The binder covers a patch of strands and loops on the cytosolic iron-sulfur protein assembly protein CIAO1 from Phytophthora, a surface where acidic side chains lie among valines and aromatic rings. It is a 93-residue minibinder, and it meets this patch with its third and fourth helices. All structures and effects described here are computational predictions, evaluated at the interface, rather than measurements.

Target sequence: MLEELAPRKVPGRPRKRTKAHHSESGAPITFSVAKLVPKFLKHPGTPLKWNLLKPFVPNQSKGLEENVPGQVKSYALDGKVYVWRCEFEHGATEYLEVEELAHCIEKAALANYTIIPST

Starting binder: SDAAERRRLIEEFARTIAEIASPELLEALLRNAEAKAELAESVAEFRDWLTQLAYKVRKVRSEDEEQRLLRQLRRQREELERQRRERERRAAQ

A model of the two together, with the target as the first chain:
């Protein structure tokens, strides 16, 4: 029984859990790193506008990480490697490669963020 | 002075990371830090930028992660060079 879910501190709990499958990390199977990486490599436009969480170290925090929400804004091919430009709520812009991007999206899913925004 | 403080911050950064970064990584980091020191709008902005860079270095656990960071530093260097050339072009007018 894998019904111990992430802490429920975030309002608007996801209603999109029509499949009860979760990876061993607790993320919905749809947003696991293992599923996301091959999908993004095949279709790099897939995560455009998706939400993600990335750890940052605020200045003077004694090295404590804070997860900051962000959104995928664009992608480009730099040589043979895709990079995704992501903008974060504290104002930073980061260029992420496929593995880090997938990890940050998985982290957002584990924290019960809506990954794919409504249109 | 502002310039002296930025130089001090680079020196402190270099001492901090020299024990954990490969020679190639250290060279790339310091090259970008020197370029950013000239372009940052304030000492506080520069300090914060160095703090994030040091955090990225401390997270490296494998050769693959190091290669990803080196690619990020190359992209960062290219952007810093564009900003420097733009500033020089505007100053020449």

On binder helix 3, Gln52, Tyr55 and Lys56 face the target's Phe56, Val57, Glu65 and Glu94. On helix 4, Arg68, Arg71, Arg74 and Arg75 face the target's Asp78, Val83 and Glu97. Each mutant is made from the best design so far and compared with it, and its mutations carry forward only if it does better.

## Mutant 1

Against the target, Asp48Tyr + Lys59Thr + Arg74Asn makes for a much worse predicted binder. Beforehand, Asp48 and Lys59 only graze the target's Asn59 and Glu65, respectively, while Arg74 forms a salt bridge with target Asp78. The mutant cannot be placed reliably. Losing the bridge is a plausible cause, but the mutations cannot be separated here.

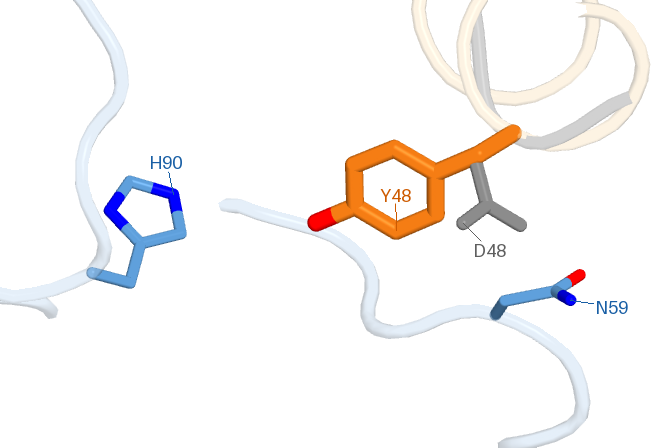
Asp48Tyr, overlaid on the earlier pose near target Asn59 and His90, with the old side chain gray, the new one orange and target residues blue. The close-ups each come from a single predicted structure, whose polar contacts are dashed; some don't hold up in repeat predictions, and the text doesn't count them.

## Mutant 2

Next to the best design so far, Gln52Glu + Arg68Ser + Arg71Glu + Arg75Lys is predicted to bind far worse. No dependable complex emerges. The original residues contact target Phe56, Val57, Asp78, Val83 and Glu97, so much of the interface changes at once. Repulsion may contribute, since Glu71 puts an acid where arginine paired with target Glu97.

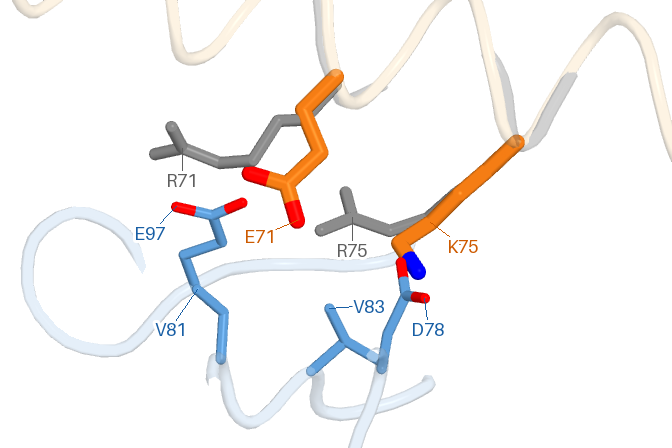
Arg75Lys and Arg71Glu, overlaid on the earlier pose beside target Asp78, Val81, Val83 and Glu97.

## Mutant 3

For Asp48Leu, the model predicts impaired binding. Aspartate hardly reaches target Asn59, whereas leucine rests against target Pro58, and binder Gln52 gains packing against target Val57. The added contacts do not explain the decline, though this loop may prefer a polar neighbour.

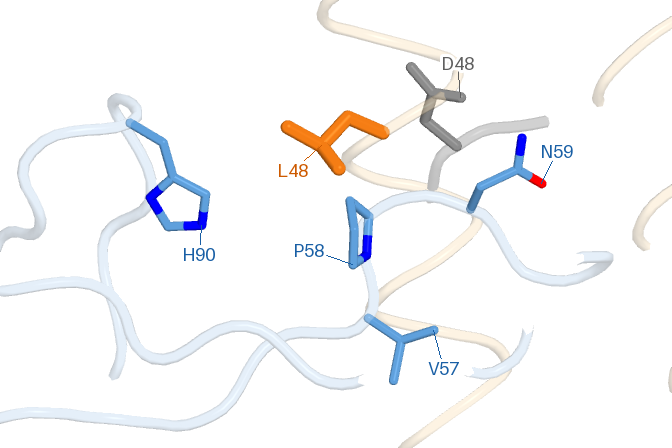
Asp48Leu beside target Val57, Pro58 and Asn59.

## Mutant 4

Arg71Glu + Gln72Ile + Arg75His is expected to make a much poorer binder. Gln72 has only marginal contact to lose, but Arg71 pairs with target Glu97, and Arg75 with target Asp78 and Glu97. The mutant's position is uncertain, perhaps because helix 4 sheds positive charge opposite an acidic surface.

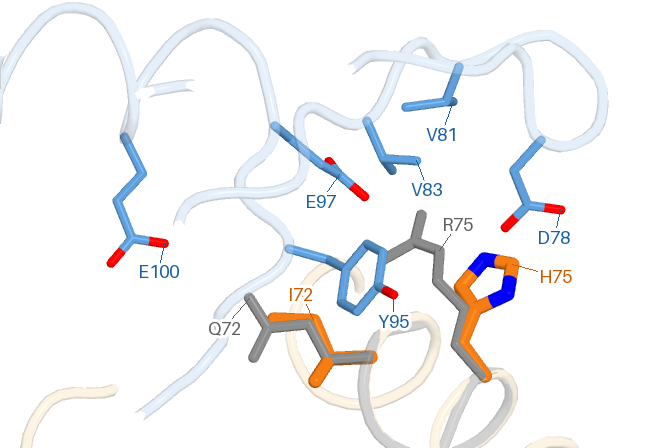
Arg75His and Gln72Ile, overlaid on the earlier pose near target Asp78, Val83, Tyr95 and Glu97.

## Mutant 5

Compared with the best design so far, Gln52Trp binds far worse in the prediction. Glutamine lies against target Phe56 and hydrogen-bonds to the backbone of target Val57. With tryptophan there is no convincing arrangement, which suggests that the bulky ring cannot fit so close to the target's main chain.

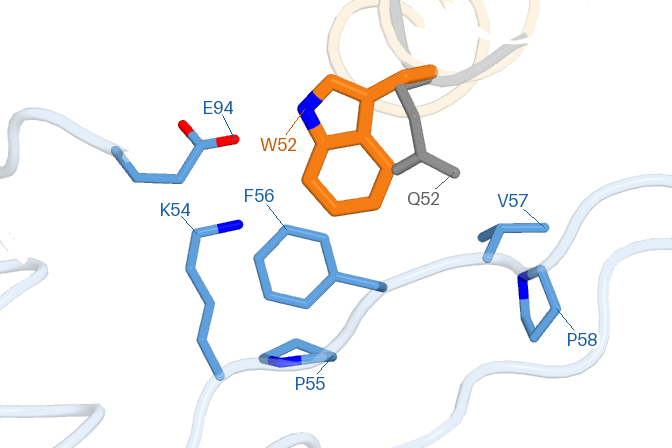
Gln52Trp, overlaid on the earlier pose near target Phe56, Val57 and Glu94.

## Mutant 6

The model's result for Arg75Leu is greatly improved binding. Arginine forms salt bridges with target Asp78 and Glu97 and leans on target Val83. Leucine gives up the bridges and nestles against target Val83 and Tyr95. Meanwhile, binder Arg71 gains a salt bridge to target Asp78, and binder Gln72 a hydrogen bond to the backbone of target Tyr95.

The likely lesson is that position 75 faces a hydrophobic spot, while a neighbouring arginine can serve the surrounding acids. Arg75Leu carries forward.

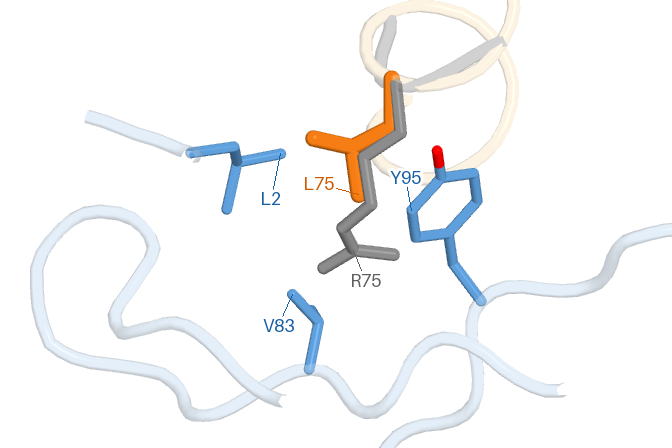
Arg75Leu near target Leu2, Val83 and Tyr95, with the old binder overlaid on the new pose.

## Mutant 7

Against the target, Arg71Met gives a much weaker predicted binder. Arg71 now bridges target Asp78 and Glu97 while lying against target Val81. Methionine is also long and flexible, yet the mutant finds no reliable placement, pointing to a need for arginine's charged tip.

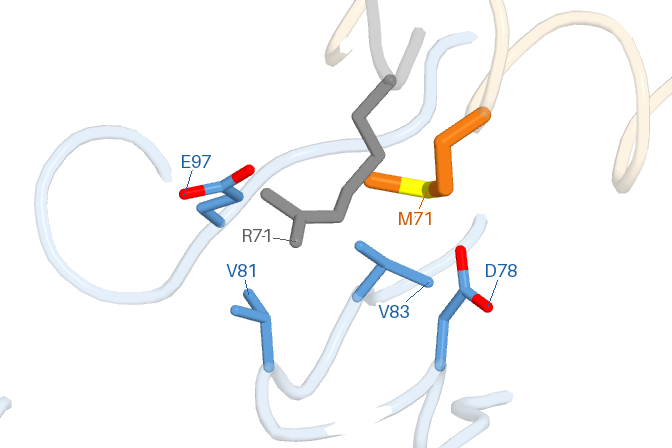
Arg71Met among target Asp78, Val81, Val83 and Glu97.

## Mutant 8

Relative to the best design so far, Arg74Ser is predicted to bind far worse. Serine is short and uncharged, so it cannot reproduce the salt bridge to target Asp78, and the modelled complex becomes uncertain. Binder Arg71 reaches the same acid but apparently cannot stand in for Arg74.

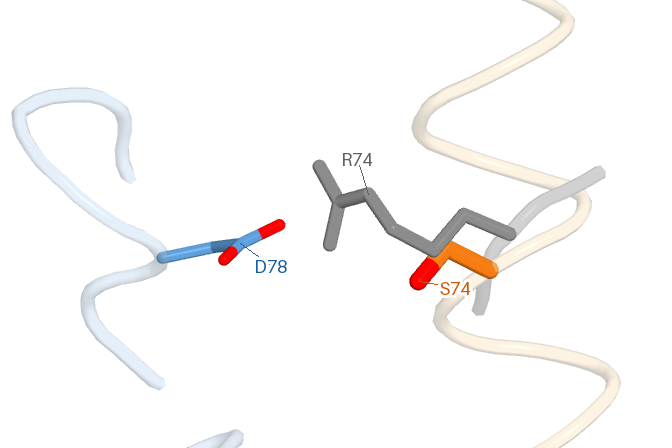
Arg74Ser beside target Asp78.

## Mutant 9

For Arg68Ser + Arg71Thr + Arg74His + Leu75Gly, the computed result is severely impaired binding. The side chains that engage target Asp78, Val81, Val83, Tyr95 and Glu97 are replaced together, and no trustworthy binding mode remains. Lost charge, lost packing and glycine's tendency to loosen helices could all contribute.

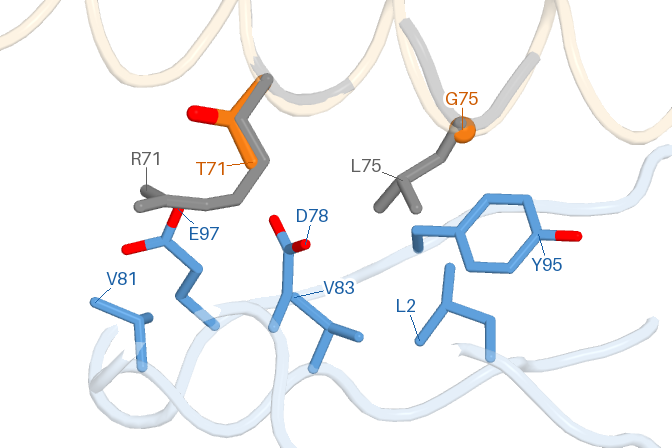
Arg71Thr and Leu75Gly, overlaid on the earlier pose near target Asp78, Val83, Tyr95 and Glu97.

## Mutant 10

Lys59Pro + Arg74His + Glu79Asp makes for a much worse binder in the model. Lys59 and Glu79 only brush target Glu65 and Tyr95, respectively, but Arg74 pairs with target Asp78. The new contacts cannot be assigned with confidence. Losing that arginine is one suspect, and another is the proline, which may distort helix 3.

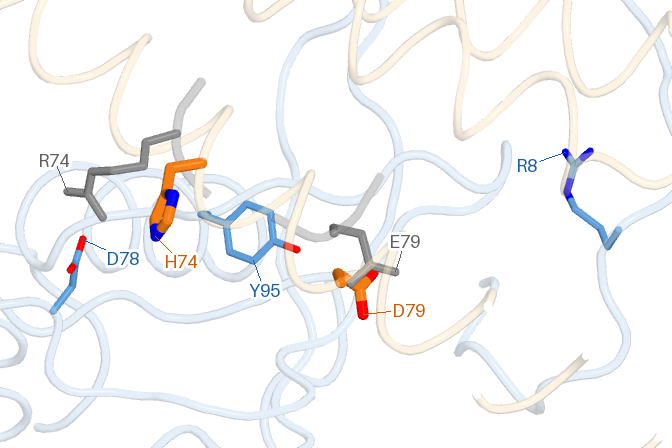
Glu79Asp and Arg74His with target Arg8, Asp78 and Tyr95.

## Mutant 11

Next to the best design so far, Glu19Pro + Asp48Gln + Gln52Asn + Tyr55Ser is predicted to bind better. Asp48 by this stage touches and hydrogen-bonds to target Asn59. The longer Gln48 bonds to the backbone of target Val57 and Asn59 and lies along Pro58 and Asn59. Asn52 preserves glutamine's contacts and adds packing against target Val57, as does binder Thr51. Ser55 loses tyrosine's packing but retains the hydrogen bond to target Glu65. Position 19, in a binder loop, has no lasting contact either way.

Helix 3 may now fit the target's backbone more closely, although no single mutation can take the credit. All four carry forward.

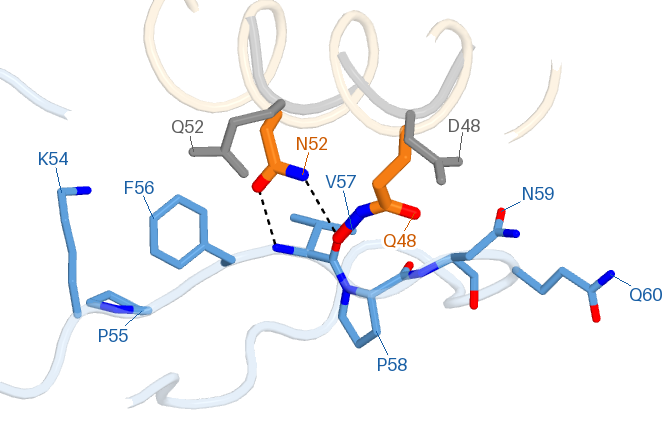
Asp48Gln and Gln52Asn along target Phe56, Val57, Pro58 and Asn59.

## Mutant 12

For Leu75Ile, the model predicts sharply impaired binding. Both isomers sit against target Val83 and Tyr95, so the contacts offer no explanation. Isoleucine branches closer to the backbone, which may suit the helix or this spot less well.

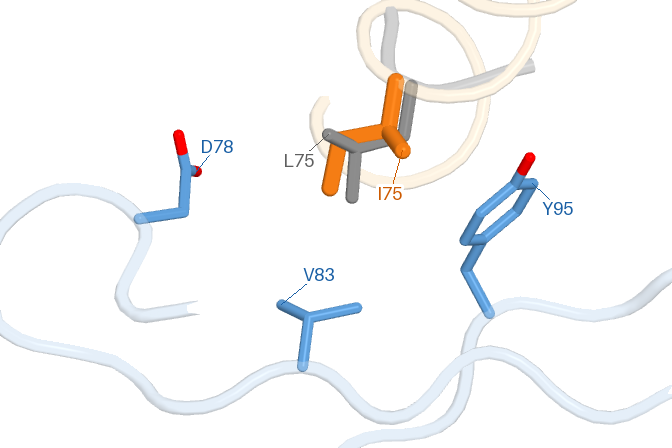
Leu75Ile beside target Asp78, Val83 and Tyr95.

## Mutant 13

Against the target, Ala44Ile + Ser55Tyr + Glu79Val yields a far poorer predicted binder. Ile44 loses alanine's faint touch on target Asn59. Tyr55 regains packing against target Val57 and Glu65 and keeps the hydrogen bond, while Val79 presses on target Tyr95, which glutamate only skims. Extra packing is evidently no guarantee, and the responsible mutation is unclear.

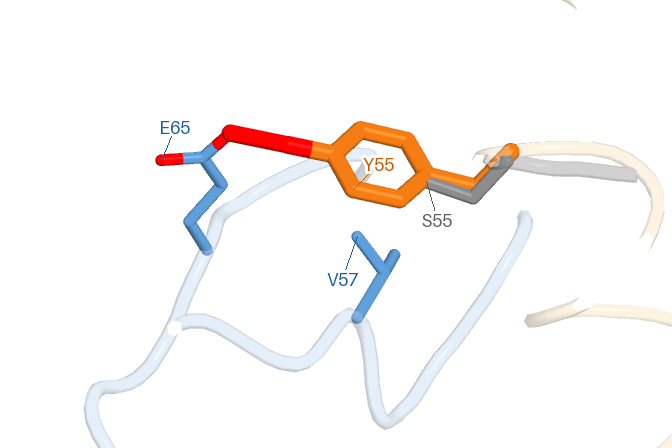
Ser55Tyr near target Val57 and Glu65, with the old binder overlaid on the new pose.

## Mutant 14

Compared with the best design so far, Glu79Ile is expected to bind much worse. A glancing contact with target Tyr95 becomes real packing, which does not account for the loss. As with Val79, a hydrophobic side chain branched near the backbone may be a poor replacement for the acid.

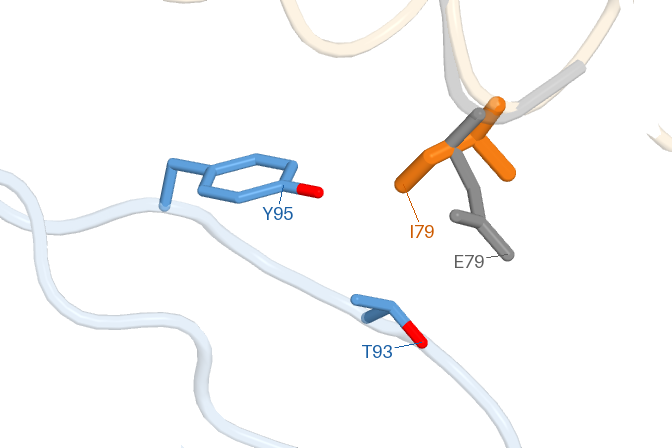
Glu79Ile beside target Thr93 and Tyr95.

## Mutant 15

The prediction for Ser55Tyr + Lys56Leu + Gln76Asp + Ala92Arg is strongly impaired binding. Tyr55 spreads over target Pro55, Phe56, Val57 and Glu65, and Leu56 trades the salt bridge to target Glu94 for simple packing. Position 76 stays marginal, and position 92 makes no stable contact. Elsewhere, binder Thr51 gains contact with target Gln60, while binder Asn52 loses its packing against target Val57. The lost bridge or the returning tyrosine could be responsible.

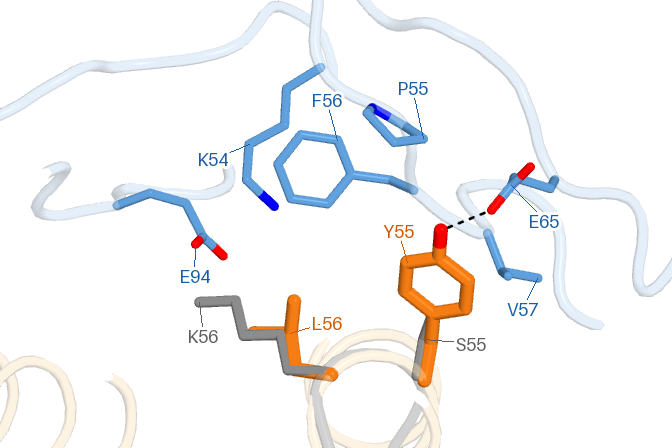
Ser55Tyr and Lys56Leu near target Phe56, Val57, Glu65 and Glu94, with the old binder overlaid on the new pose.

## Mutant 16

Gln72Ala makes for an essentially unchanged binder in the prediction. Glutamine hydrogen-bonds to the backbone of target Tyr95, which alanine scarcely reaches, so that bond seems to bring little net benefit. The best design so far stays as it is.

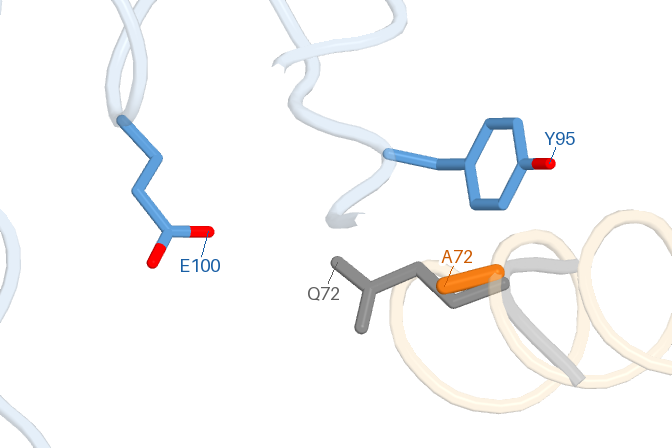
Gln72Ala near target Tyr95 and Glu100.

## Mutant 17

Next to the best design so far, Thr51Val + Val57Ala + Gln72Ala is predicted to bind better. Position 51 lies against target Val57 before and after, and exchanging a hydroxyl for a methyl plausibly suits that nonpolar partner. The binder's own residue 57 has no persistent target contact in either form, and Ala72 again gives up the bond to target Tyr95.

Since Gln72Ala alone is about neutral, the gain probably involves one or both of the other mutations. All three carry forward.

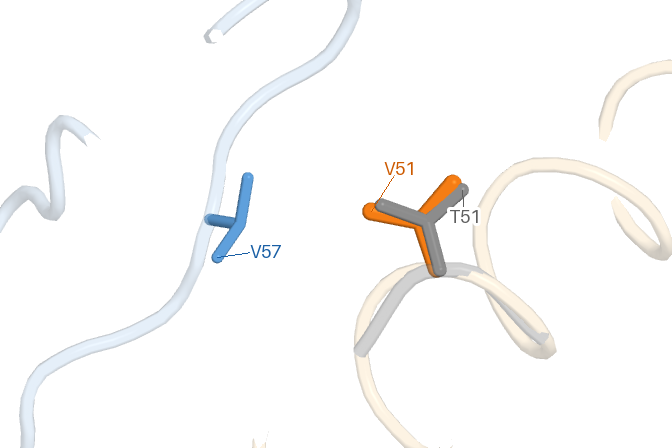
Thr51Val beside target Val57, with the old binder overlaid on the new pose.

## Mutant 18

For Glu79Asp, the model gives practically unaltered binding. Either acid just grazes target Tyr95, and binder Gln48 picks up a hydrogen bond to the backbone of target Asn59. Position 79 appears to tolerate shortening when its charge is kept, hinting that the other mutations drive the result in mutant 10. Glu79Asp is not retained.

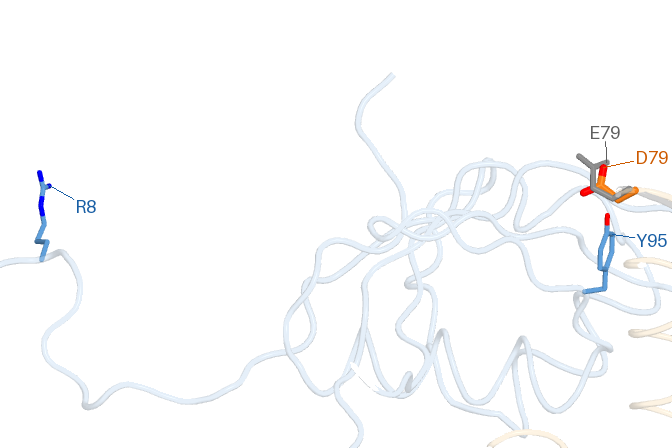
Glu79Asp near target Arg8 and Tyr95.

## What the target wants from a binder

The best design overall is mutant 17, which has a confidently modelled interface and is predicted to bind far better than the start. It carries Glu19Pro + Asp48Gln + Thr51Val + Gln52Asn + Tyr55Ser + Val57Ala + Gln72Ala + Arg75Leu.

Final binder: SDAAERRRLIEEFARTIAPIASPELLEALLRNAEAKAELAESVAEFRQWLVNLASKARKVRSEDEEQRLLRALRLQREELERQRRERERRAAQ

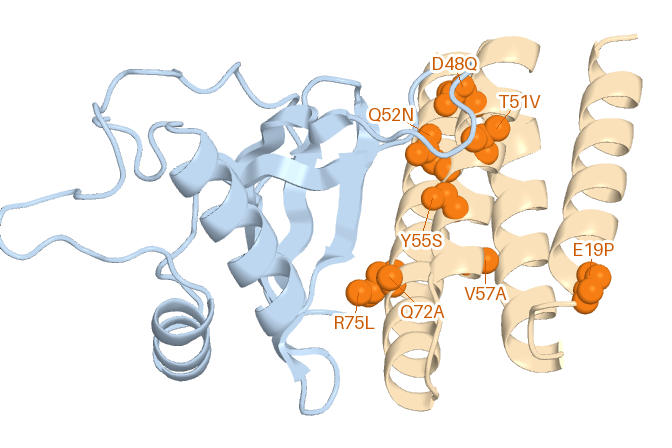
The whole final complex, with the target pale blue, the binder pale orange and side chains that differ from the start as orange spheres.

On helix 3, the predictions favor modest polar side chains that reach the target's backbone: Gln48 bonds to target Val57 and Pro58, and Asn52 bonds to target Val57 while resting on Phe56. Binder Val51 adds nonpolar contact with target Val57, and serine at position 55 accompanies the better designs. These residues arrive in groups, so their individual worth is uncertain. Lys56 and Lys59 complete this face with salt bridges to target Glu94 and Glu65, respectively.

On helix 4, single mutations give firmer evidence. The predictions favor arginine at 71 for target Asp78 and Glu97, arginine at 74 for target Asp78, and leucine at 75 against target Val83 and Tyr95. Arg68 also rests against target Glu97 but is never tested alone. Position 72 accepts alanine, and position 79 accepts either acid.

The predictions argue against stripping the charge from binder positions 71 or 74, and against tryptophan at 52, leucine at 48, or isoleucine at 75 or 79. Hydrophobic side chains appear to help only where both site and shape suit them, with the salt bridges at 71 and 74 kept in place.